# Reworking a nanobody against a TatD family deoxyribonuclease

The target is a TatD family deoxyribonuclease from Betaproteobacteria, and the binder is a nanobody. Both are numbered sequentially along the chains shown.

Target sequence: MTASIRLVDSHCHLDYLHDPEASLALALEAGVSTVVVPAVSPENFDRVQTLAERHEAVFYLLGLHPCYVDRLKDDSLAILKARALAARDDPKFLGIGEIGLDHFVPDLNRDRMHSFFHAQLQLARDLDKPVVLHVRAAQDQVAAGLRRYGIRRGIAHAFNGSDVQAGRFIDLGLRLGFGGAATFARATRLQRLFRELPLEALVLETDSPDIAPAWLPKDQQNEPHQLRRIAQTLADQRGLSFMALAQATSQNAINALGLPHHPHQPQ

Starting nanobody: EVQLVESGGGQVETGGSLRLSCQASGSTYIISRMAWFRQRPGKEREFVATINIEFDITTYGSSVKGRFTISRDNAKSTVYLQMNSLKPEDTAVYYCYARRMGQQSWGQGTQVTVSS

Co-folded model of the target and the binder:
Amino acid sequence: MTASIRLVDSHCHLDYLHDPEASLALALEAGVSTVVVPAVSPENFDRVQTLAERHEAVFYLLGLHPCYVDRLKDDSLAILKARALAARDDPKFLGIGEIGLDHFVPDLNRDRMHSFFHAQLQLARDLDKPVVLHVRAAQDQVAAGLRRYGIRRGIAHAFNGSDVQAGRFIDLGLRLGFGGAATFARATRLQRLFRELPLEALVLETDSPDIAPAWLPKDQQNEPHQLRRIAQTLADQRGLSFMALAQATSQNAINALGLPHHPHQPQ
Amino acid sequence: EVQLVESGGGQVETGGSLRLSCQASGSTYIISRMAWFRQRPGKEREFVATINIEFDITTYGSSVKGRFTISRDNAKSTVYLQMNSLKPEDTAVYYCYARRMGQQSWGQGTQVTVSS
């Protein structure tokens, strides 16, 4: 008798998929038993909360994504704070995300982005909740913010920094997200990072509908069920069995986000 | 929403070169992947090249590998397709494609004609 497959997709924009219910059903069939859905703006707070309420496998975060800064209304932080406080005892509500800094996208209002990021770190600290981070070309500034506000739990999703920057996040207690980008043969730096970083620091994700793995047609959206093949590919790259990687990365996501522990995990 | 504008198409002789440009505009949250597709006369649209913006990973269709190069200029929100050693079978309408958060955008296309 084989152990149940229990994969955690630690970062999925499920509510943006064409048919979220069908995508989730396929994910469950593939052994993706948990799907974590961060919000990006007040516009989708109800959608992510509703998906989590309707589906045992779905958990959510609330936050204001740094790339949305120019579209966010002045009351967006107040709305976020009110909704996070209302949800603080909901076991489906994991924390504050997707938040962070993006210094790669041109012409974003950086002062506003930083102001929103710091306000959301304060909120996460006040609620004693983990964070899910978007970080691009700003790894050192995000790490400094985490230290300033005493944030020691969360995930830096789609990690694409240096070894030194990885170490800084790990020292703070964060986990690092890896997914479909590492399935490309030319992504040798990401593959090396995944192979060599401490196993306890790694979590898996799809970032669906984005960051499609190498085998998908280039005009096809990514799906959370793809995590099974992503996990097998990355396990092979690291020299681990599929089950060993699935167990380790699932436990790491549980630890990072406070997800419920299920009784079928291998010892 | 994202709007894509291609330029740089035209007529060129076999063995020649062209550089296509695709400039993205609109929403300030940015595209995760940009790509070039083409539609040859009487054929279905086919993949040419893609670049993952976040990780800077490039991939090419088998018919153009080694002859075409995709690149980007992030400051201008522009991707380029450098097409070298052009052949008559490269004659097509070339479309810029972008994907972000479940939305996809297509440019109107630019004609490339490679004469014998």
């Amino acid at each position: 008798m084989t152990a149940s497959i229990r994969l955690v997709d630690s970062h999925c924009h499920l509510d943006y998929l064409h048919d979220p219910e069908a995508s989730l059903a396929l994910a469950l069939e593939a052994g993706v038993s948990t799907v974590v859905v961060p919000a990006v703006s007040p516009e989708n707070f109800d959608r992510v909360q509703t998906l989590a309420e309707r589906h045992e496998a779905v958990f959510y975060l609330l936050g204001l994504h740094p790339c949305y800064v120019d579209r966010l209304k002045d009351d967006s932080l107040a709305i976020l704070k009110a909704r996070a406080l209302a949800a603080r005892d909901d076991p489906k509500f994991l924390g504050i995300g997707e938040i962070g800094l993006d210094h790669f996208v041109p012409d974003l209002n950086r002062d506003r982005m930083h102001s929103f990021f710091h306000a959301q770190l304060q909120l996460a600290r006040d609620l004693d909740k983990p964070v899910v981070l978007h970080v691009r070309a700003a790894q050192d500034q995000v790490a400094a913010g985490l230290r300033r506000y005493g944030i020691r739990r969360g995930i830096a999703h789609a990690f694409n920094g240096s070894d030194v920057q990885a170490g800084r996040f790990i020292d703070l207690g964060l986990r690092l997200g890896f997914g479909g980008a590492a399935t490309f043969a030319r992504a040798t730096r990401l593959q090396r990072l995944f192979r060599e970083l401490p196993l306890e620091a790694l979590v898996l994700e799809t970032d669906s509908p984005d960051i499609a793995p190498a085998w998908l047609p280039k005009d096809q959206q990514n799906e959370p069920h793809q995590l099974r093949r992503i996990a097998q590919t990355l396990a092979d790259q690291r020299g681990l069995s599929f089950m060993a990687l699935a167990q380790a990365t699932s436990q790491n996501a549980i630890n990072a986000l406070g997800l419920p522990h299920h009784p079928h995990q291998p010892q | 929403e994202v709007q894509l504008v291609e330029s740089g198409g035209g007529q060129v002789e076999t063995g020649g070169s062209l550089r296509l440009s695709c400039q993205a505009s609109g929403s300030t949250y940015i595209i995760s992947r940009m790509a070039w597709f083409r539609q040859r006369p009487g054929k279905e649209r086919e993949f040419v090249a893609t670049i993952n913006i976040e990780f800077d990973i490039t991939t090419y269709g088998s018919s153009v590998k080694g002859r075409f190069t995709i690149s980007r200029d992030n400051a201008k929100s522009t991707v380029y397709l450098q097409m070298n050693s052009l052949k008559p079978e490269d004659t097509a309408v070339y479309y810029c494609y972008a994907r972000r958060m479940g939305q996809q955008s297509w440019g109107q296309g630019t004609q490339v004609t490679v004469s014998s």

Every structure and every binding effect described here was computed, not measured.

## F to Y at position 55

The first design changed F55, in CDR2 of the nanobody. In the parent, meaning the best design so far, its ring packed against the target's A158, N160, A181, L190 and I211. The predicted effect on target engagement was a large reduction relative to the parent, which stayed as it was. The model found no placement for Y55 that it could trust. Tyrosine is phenylalanine plus a hydroxyl, so the likely problem is a polar group pushed in among mostly greasy neighbors.

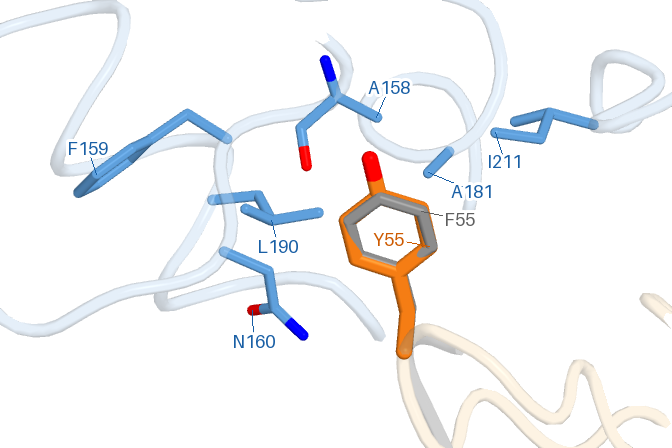
The swap F to Y at position 55, with the old side chain in gray, the new one in orange and target residues including A158, A181, L190 and I211 in blue. Each close-up shows one of several predicted models, with close polar atoms joined by dashes; the description keeps to bonds found in a majority of the models.

## R to Q at position 100

R100 is in CDR3, where it sat close to the target's R71, positive charge near positive charge. Glutamine is neutral. The swap was predicted to give no real change in binding, and it was not carried forward. Q100 made only a glancing contact with the target's D210. Relieving the like charges seems to have been worth little, perhaps because the new side chain found nothing firm to hold.

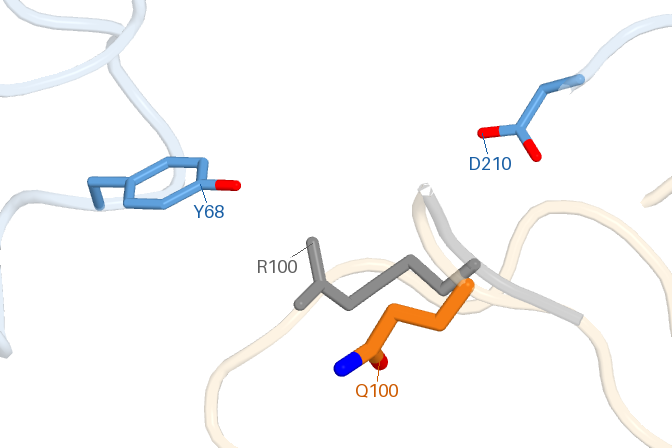
The swap R to Q at position 100, shown with the target's Y68 and D210.

## Y to R at position 29, Y to V at position 97

This design carried two swaps. Y29, in CDR1, packed on the target's C67, Y68 and R71 and hydrogen-bonded to R71. Y97, in CDR3, packed on the target's D219. The pair was evaluated for its effect on binding, and the predicted call was strongly unfavorable; the parent was kept. Neither new side chain could be placed with confidence. An arginine at 29 would bring a positive charge toward the target's R71, a plausible source of trouble, but the design cannot separate that from the loss of the ring at 97.

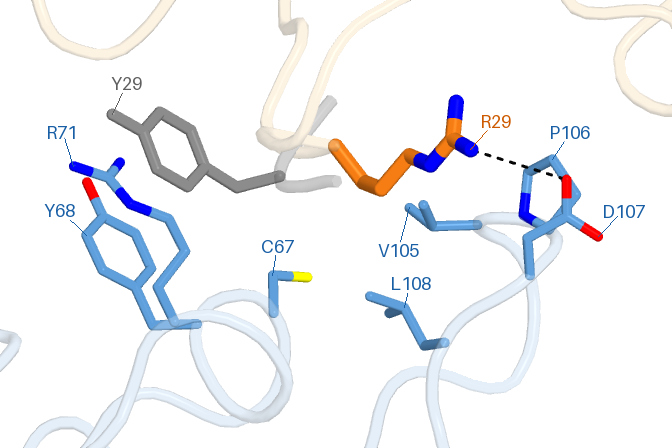
The swap Y to R at position 29, shown with target residues including C67, Y68 and R71.

## T to S at position 58

T58, in CDR2, used its side chain to hydrogen-bond to the target's R186. Serine keeps the hydroxyl but drops a methyl group. Our model suggested that the swap hinders recognition of the target, so the parent did not change. S58 still met R186, but through its backbone. Losing the side chain's part in that contact may account for the drop.

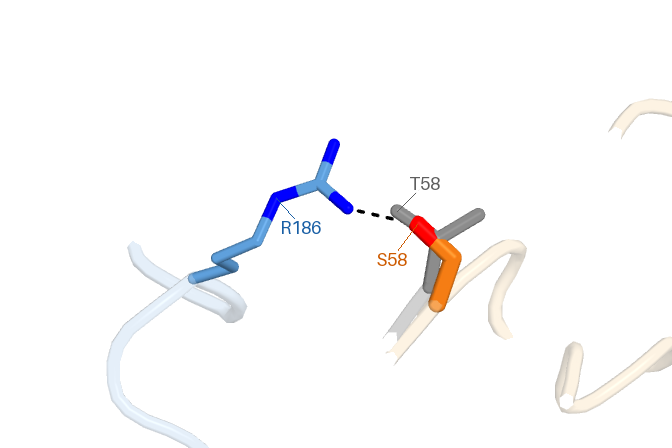
The swap T to S at position 58, shown with the target's R186.

## I to L at position 30

I30, in CDR1, had no lasting contact with the target. Leucine has the same number of carbons, branched one step farther out. Predicted target engagement improved relative to the parent, and this design became the new parent. L30 packed on the target's H65, C67 and Y68. The shifted branch point probably lets the same amount of greasy surface reach neighbors that isoleucine missed.

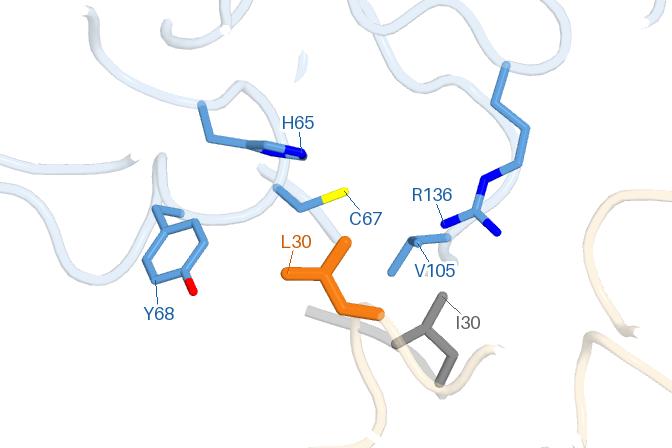
The swap I to L at position 30, shown with target residues including H65, C67 and Y68.

## M to Y at position 101

M101, in CDR3, packed on the target's H13 and Y16. Tyrosine replaces a slim, flexible chain with a rigid ring. The result was predicted to be a much worse binder, and the swap was dropped. No dependable position emerged for Y101. The ring's bulk and stiffness are the likeliest reason.

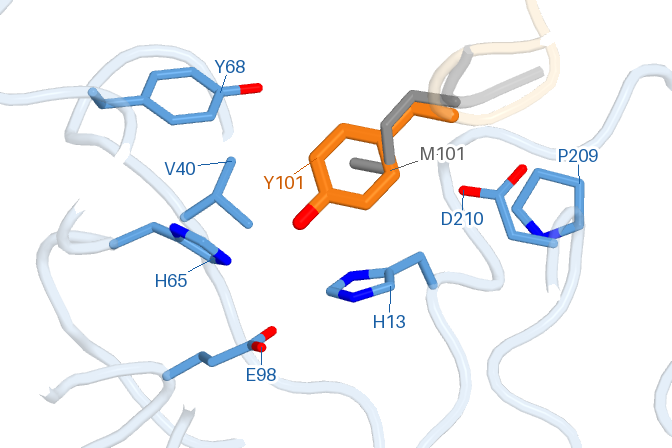
The swap M to Y at position 101, shown with target residues including H13, H65 and D210.

## T to P at position 50, I to Y at position 57

Both swaps were in CDR2. T50 packed on the target's K218, and I57 packed on the target's A181 and F184. Evaluated together, they drew a strongly unfavorable predicted call, and the parent stood. P50 lost its hold on the target, while Y57 spread over the target's F184, R186, A187 and L190. Elsewhere, the binder's T58, T59 and R99 picked up contacts, but N74 lost its packing on the target's F104 and its hydrogen bond to that residue's backbone. More contacts at 57 did not rescue the design, and which swap did the harm was left open.

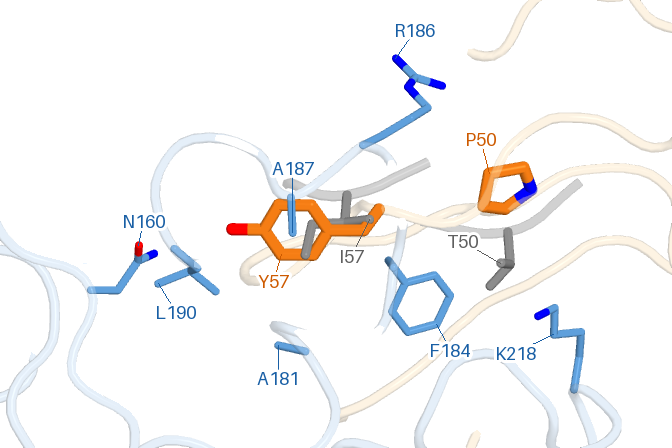
The swaps T to P at position 50 and I to Y at position 57, shown with target residues including A181, F184, R186 and K218.

## E to Q at position 54

E54, in CDR2, packed on the target's R136, and its backbone hydrogen-bonded to the target's N160. Glutamine is nearly the same size without the negative charge. Our model suggested that the swap does not affect recognition of the target, and the parent was retained. Q54 kept the backbone bond but lost the packing on R136. The negative charge therefore seems to matter little here, even with an arginine nearby.

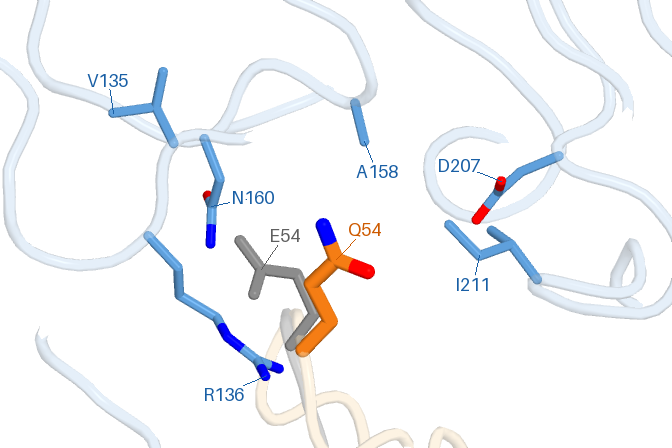
The swap E to Q at position 54, shown with target residues including R136, N160 and I211.

## S to L at position 27

S27, in CDR1, only grazed the target's R71. Leucine is larger and greasy. Predicted target engagement was reduced relative to the parent, so S27 stayed. L27 did pack on R71, more contact than serine had made. A greasy side chain against a charged one is probably a poor trade, and the added contact evidently did not pay for itself.

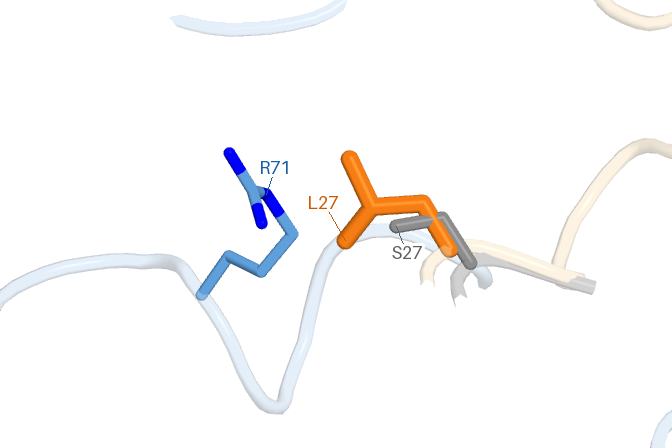
The swap S to L at position 27, shown with the target's R71.

## L to Y at position 30

This design returned to position 30, where the parent's L30 packed on the target's H65, C67 and Y68. Tyrosine brings a larger, flat ring with a hydroxyl. It was predicted to be a much worse binder, and L30 was kept. The model could not settle Y30 anywhere convincing. The space that suits leucine is probably too tight for the bigger ring.

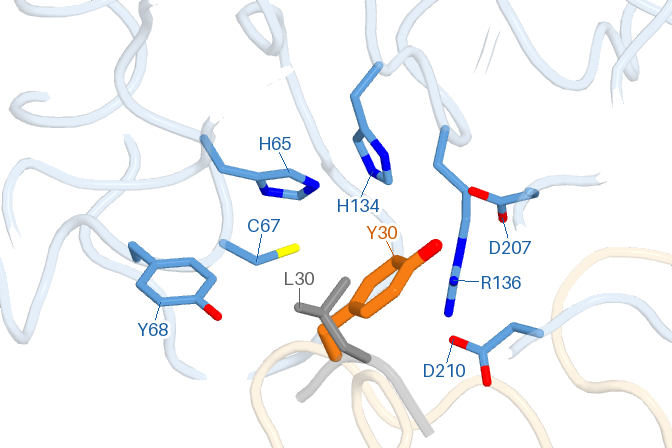
The swap L to Y at position 30, shown with target residues including H65, C67 and Y68.

## Q to H at position 104

Q104, near the end of CDR3, made only slight contact with the target's D219. The swap to histidine was evaluated for its effect on binding, and the predicted call was strongly unfavorable; the parent held. H104 touched D219 as lightly as before. What disappeared was the packing of the binder's framework residue F37 on the target's K218 and D219. That loss may be part of the cost, though the contacts do not show why histidine would bring it about.

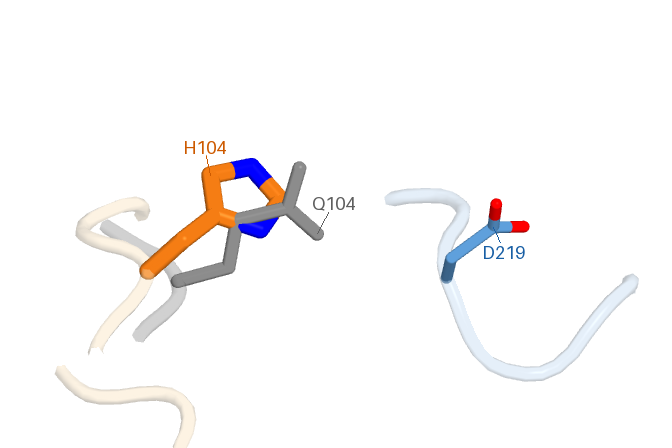
The swap Q to H at position 104, shown with the target's D219.

## L to I at position 30, F to V at position 55

One swap put the original isoleucine back in place of L30, which packed on the target's H65, C67 and Y68. The other shrank F55, which packed on the target's A158, N160, A181, L190 and I211. Our model suggested that the pair strongly hinders recognition of the target, and neither was carried forward. Neither new side chain had a trustworthy position. Valine is too small to fill the space of a phenyl ring, which may explain much of the fall, but the two effects were not separated.

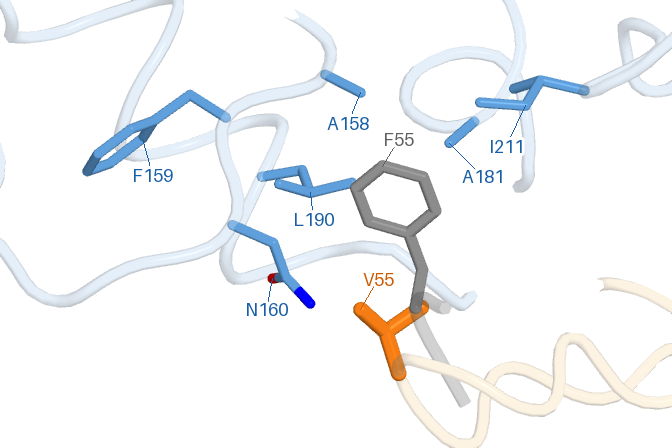
The swap F to V at position 55, laid onto the earlier design's pose, with target residues including A158, A181, L190 and I211.

## Y to R at position 29, Y to P at position 97

Arginine at 29 was tried again, this time with proline at 97. The parent's Y29 packed on the target's C67, Y68 and R71 and hydrogen-bonded to R71, while Y97 packed on D219. Predicted target engagement was far below the parent's, which remained in place. Again, neither new residue could be placed reliably. Like charges at 29 and R71 remain a reasonable suspicion, but with Y97 changed both times, the blame stays shared.

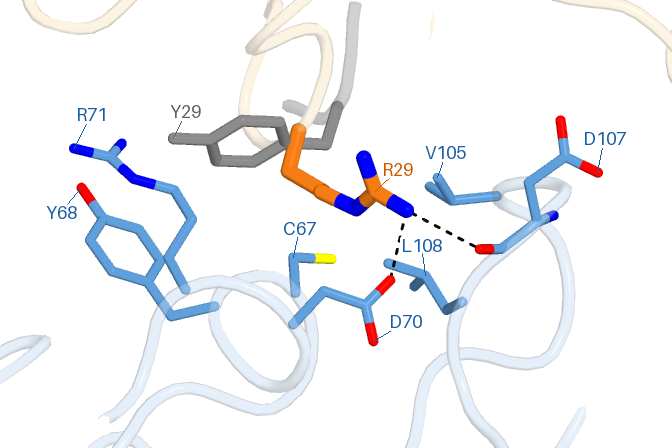
The swap Y to R at position 29, shown with target residues including C67, Y68, D70 and R71.

## E to V at position 54

The parent's E54 packed on the target's R136 and made its backbone hydrogen bond to N160. Valine is smaller, greasy and uncharged. The swap was predicted to leave binding about the same, and E54 remained. V54 kept the backbone bond and packed on the target's I211. The binder's R99 and M101 gained contacts with the target's D210, while R33 lost its hydrogen bond to the backbone of K218. Gains and losses may simply have cancelled.

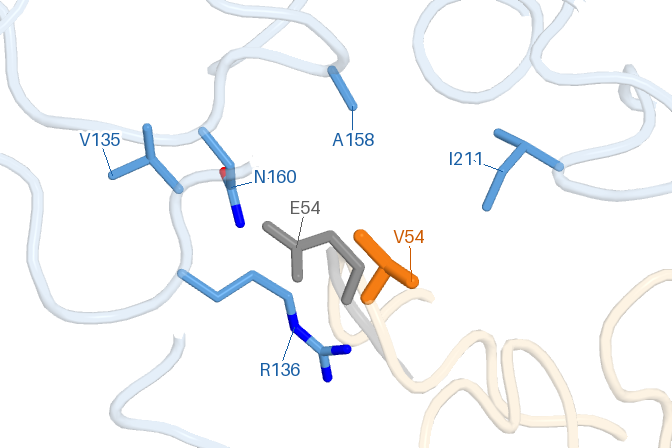
The swap E to V at position 54, shown with target residues including R136, N160 and I211.

## I to Y at position 57

Here tyrosine at 57 was tested without the proline at 50. The parent's I57 packed on the target's A181 and F184. Evaluated for its effect on binding, the swap drew a strongly unfavorable predicted call, and I57 was kept. This time Y57 had no reliable placement. The swap is enough by itself to cause a large predicted loss, probably because the ring is too bulky for isoleucine's place.

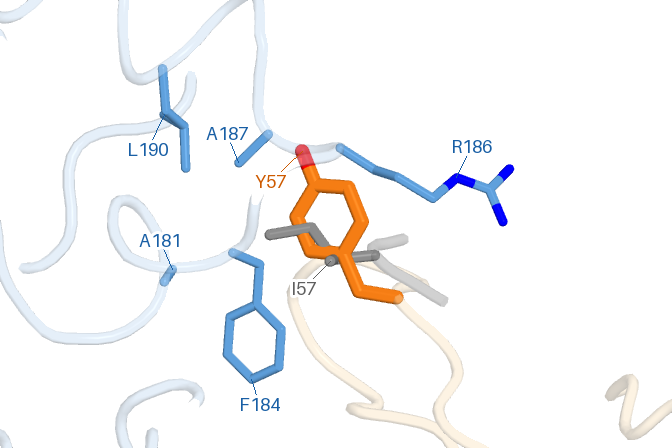
The swap I to Y at position 57, shown with target residues including A181, F184 and R186.

## E to Q at position 54, R to A at position 99

Glutamine at 54 returned, now alongside a swap in CDR3. The parent's E54 packed on the target's R136 and hydrogen-bonded through its backbone to N160. R99 hydrogen-bonded to the backbone of the target's D219 and packed on Q221. Our model suggested that the pair enhances recognition of the target, and both swaps entered the new parent. Q54 packed on R136, A99 touched nothing steadily, and the binder's R33 gained a hydrogen bond to the backbone of the target's Q220. Since glutamine at 54 had been neutral alone, the gain probably depends on alanine at 99, either by itself or in combination. The lost contacts at 99 do not explain it.

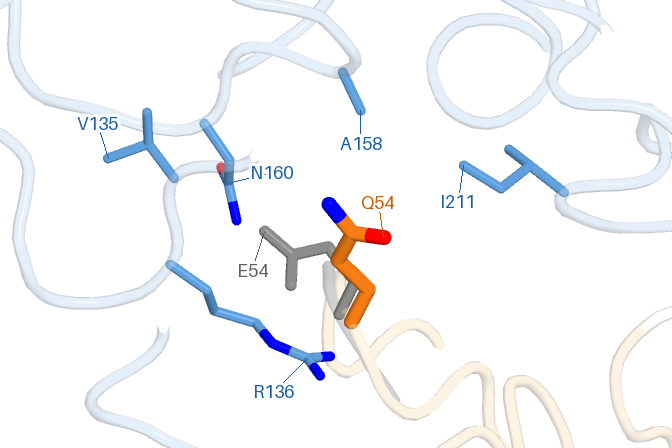
The swap E to Q at position 54, shown with target residues including R136, N160 and I211.

## R to K at position 33

R33, in CDR1, hydrogen-bonded to the backbones of the target's K218 and Q220. Lysine keeps the positive charge on a slimmer side chain. Predicted target engagement improved relative to the parent, and the swap was carried forward. K33 kept only the bond to the backbone of K218. With one contact fewer, the contacts do not account for the gain.

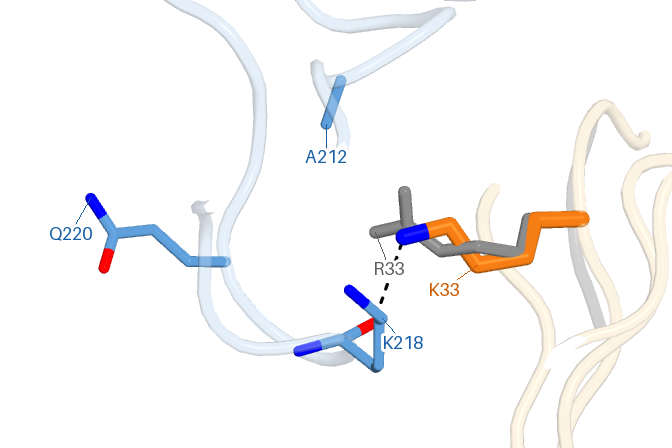
The swap R to K at position 33, shown with the target's A212, K218 and Q220.

## The final design

The last design was the best overall. It combines L30, K33, Q54 and A99, and was predicted to bind far better than the starting nanobody.

Final nanobody: EVQLVESGGGQVETGGSLRLSCQASGSTYLISKMAWFRQRPGKEREFVATINIQFDITTYGSSVKGRFTISRDNAKSTVYLQMNSLKPEDTAVYYCYAARMGQQSWGQGTQVTVSS

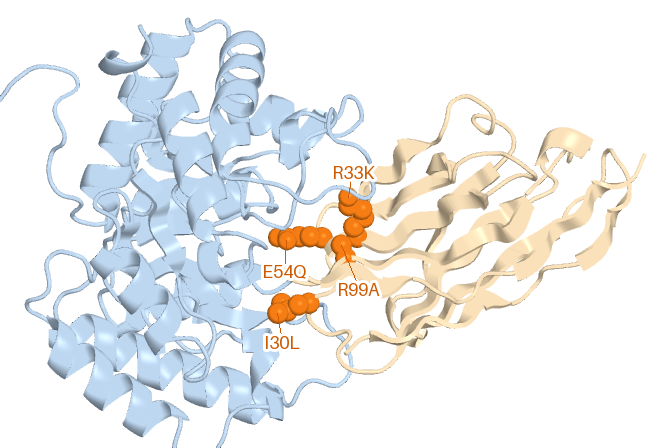
The whole final complex, with the target in pale blue, the binder in pale orange and the side chains that differ from the start as orange spheres.

## What this target wants from a binder

The predictions favor a greasy core with closely fitted shapes. At 55 they favor phenylalanine, set among the target's A158, N160, A181, L190 and I211; an added hydroxyl was costly, and so was valine, though valine was tried only alongside another swap. At 57 they favor isoleucine over tyrosine, and at 101 methionine over tyrosine. At 30, leucine against the target's C67 and Y68 is preferred to isoleucine and strongly preferred to tyrosine.

Around the target's R71, the tyrosine at 29 is worth keeping. Arginine there failed twice, but always with Y97 changed too, so the evidence covers the pair. Leucine at 27 is best avoided, and removing the positive charge at 100 gained nothing.

Near the target's K218 and D219, lysine at 33 is favored over arginine, and glutamine at 104 over histidine, both for reasons the contacts leave unclear. Threonine at 58 is preferred to serine. Position 54 is forgiving: glutamate, glutamine and valine came out about equal when changed alone. Alanine at 99 looks helpful, but it was tested only together with glutamine at 54. More contact was not a dependable guide, as tyrosine at 57 and leucine at 27 both showed.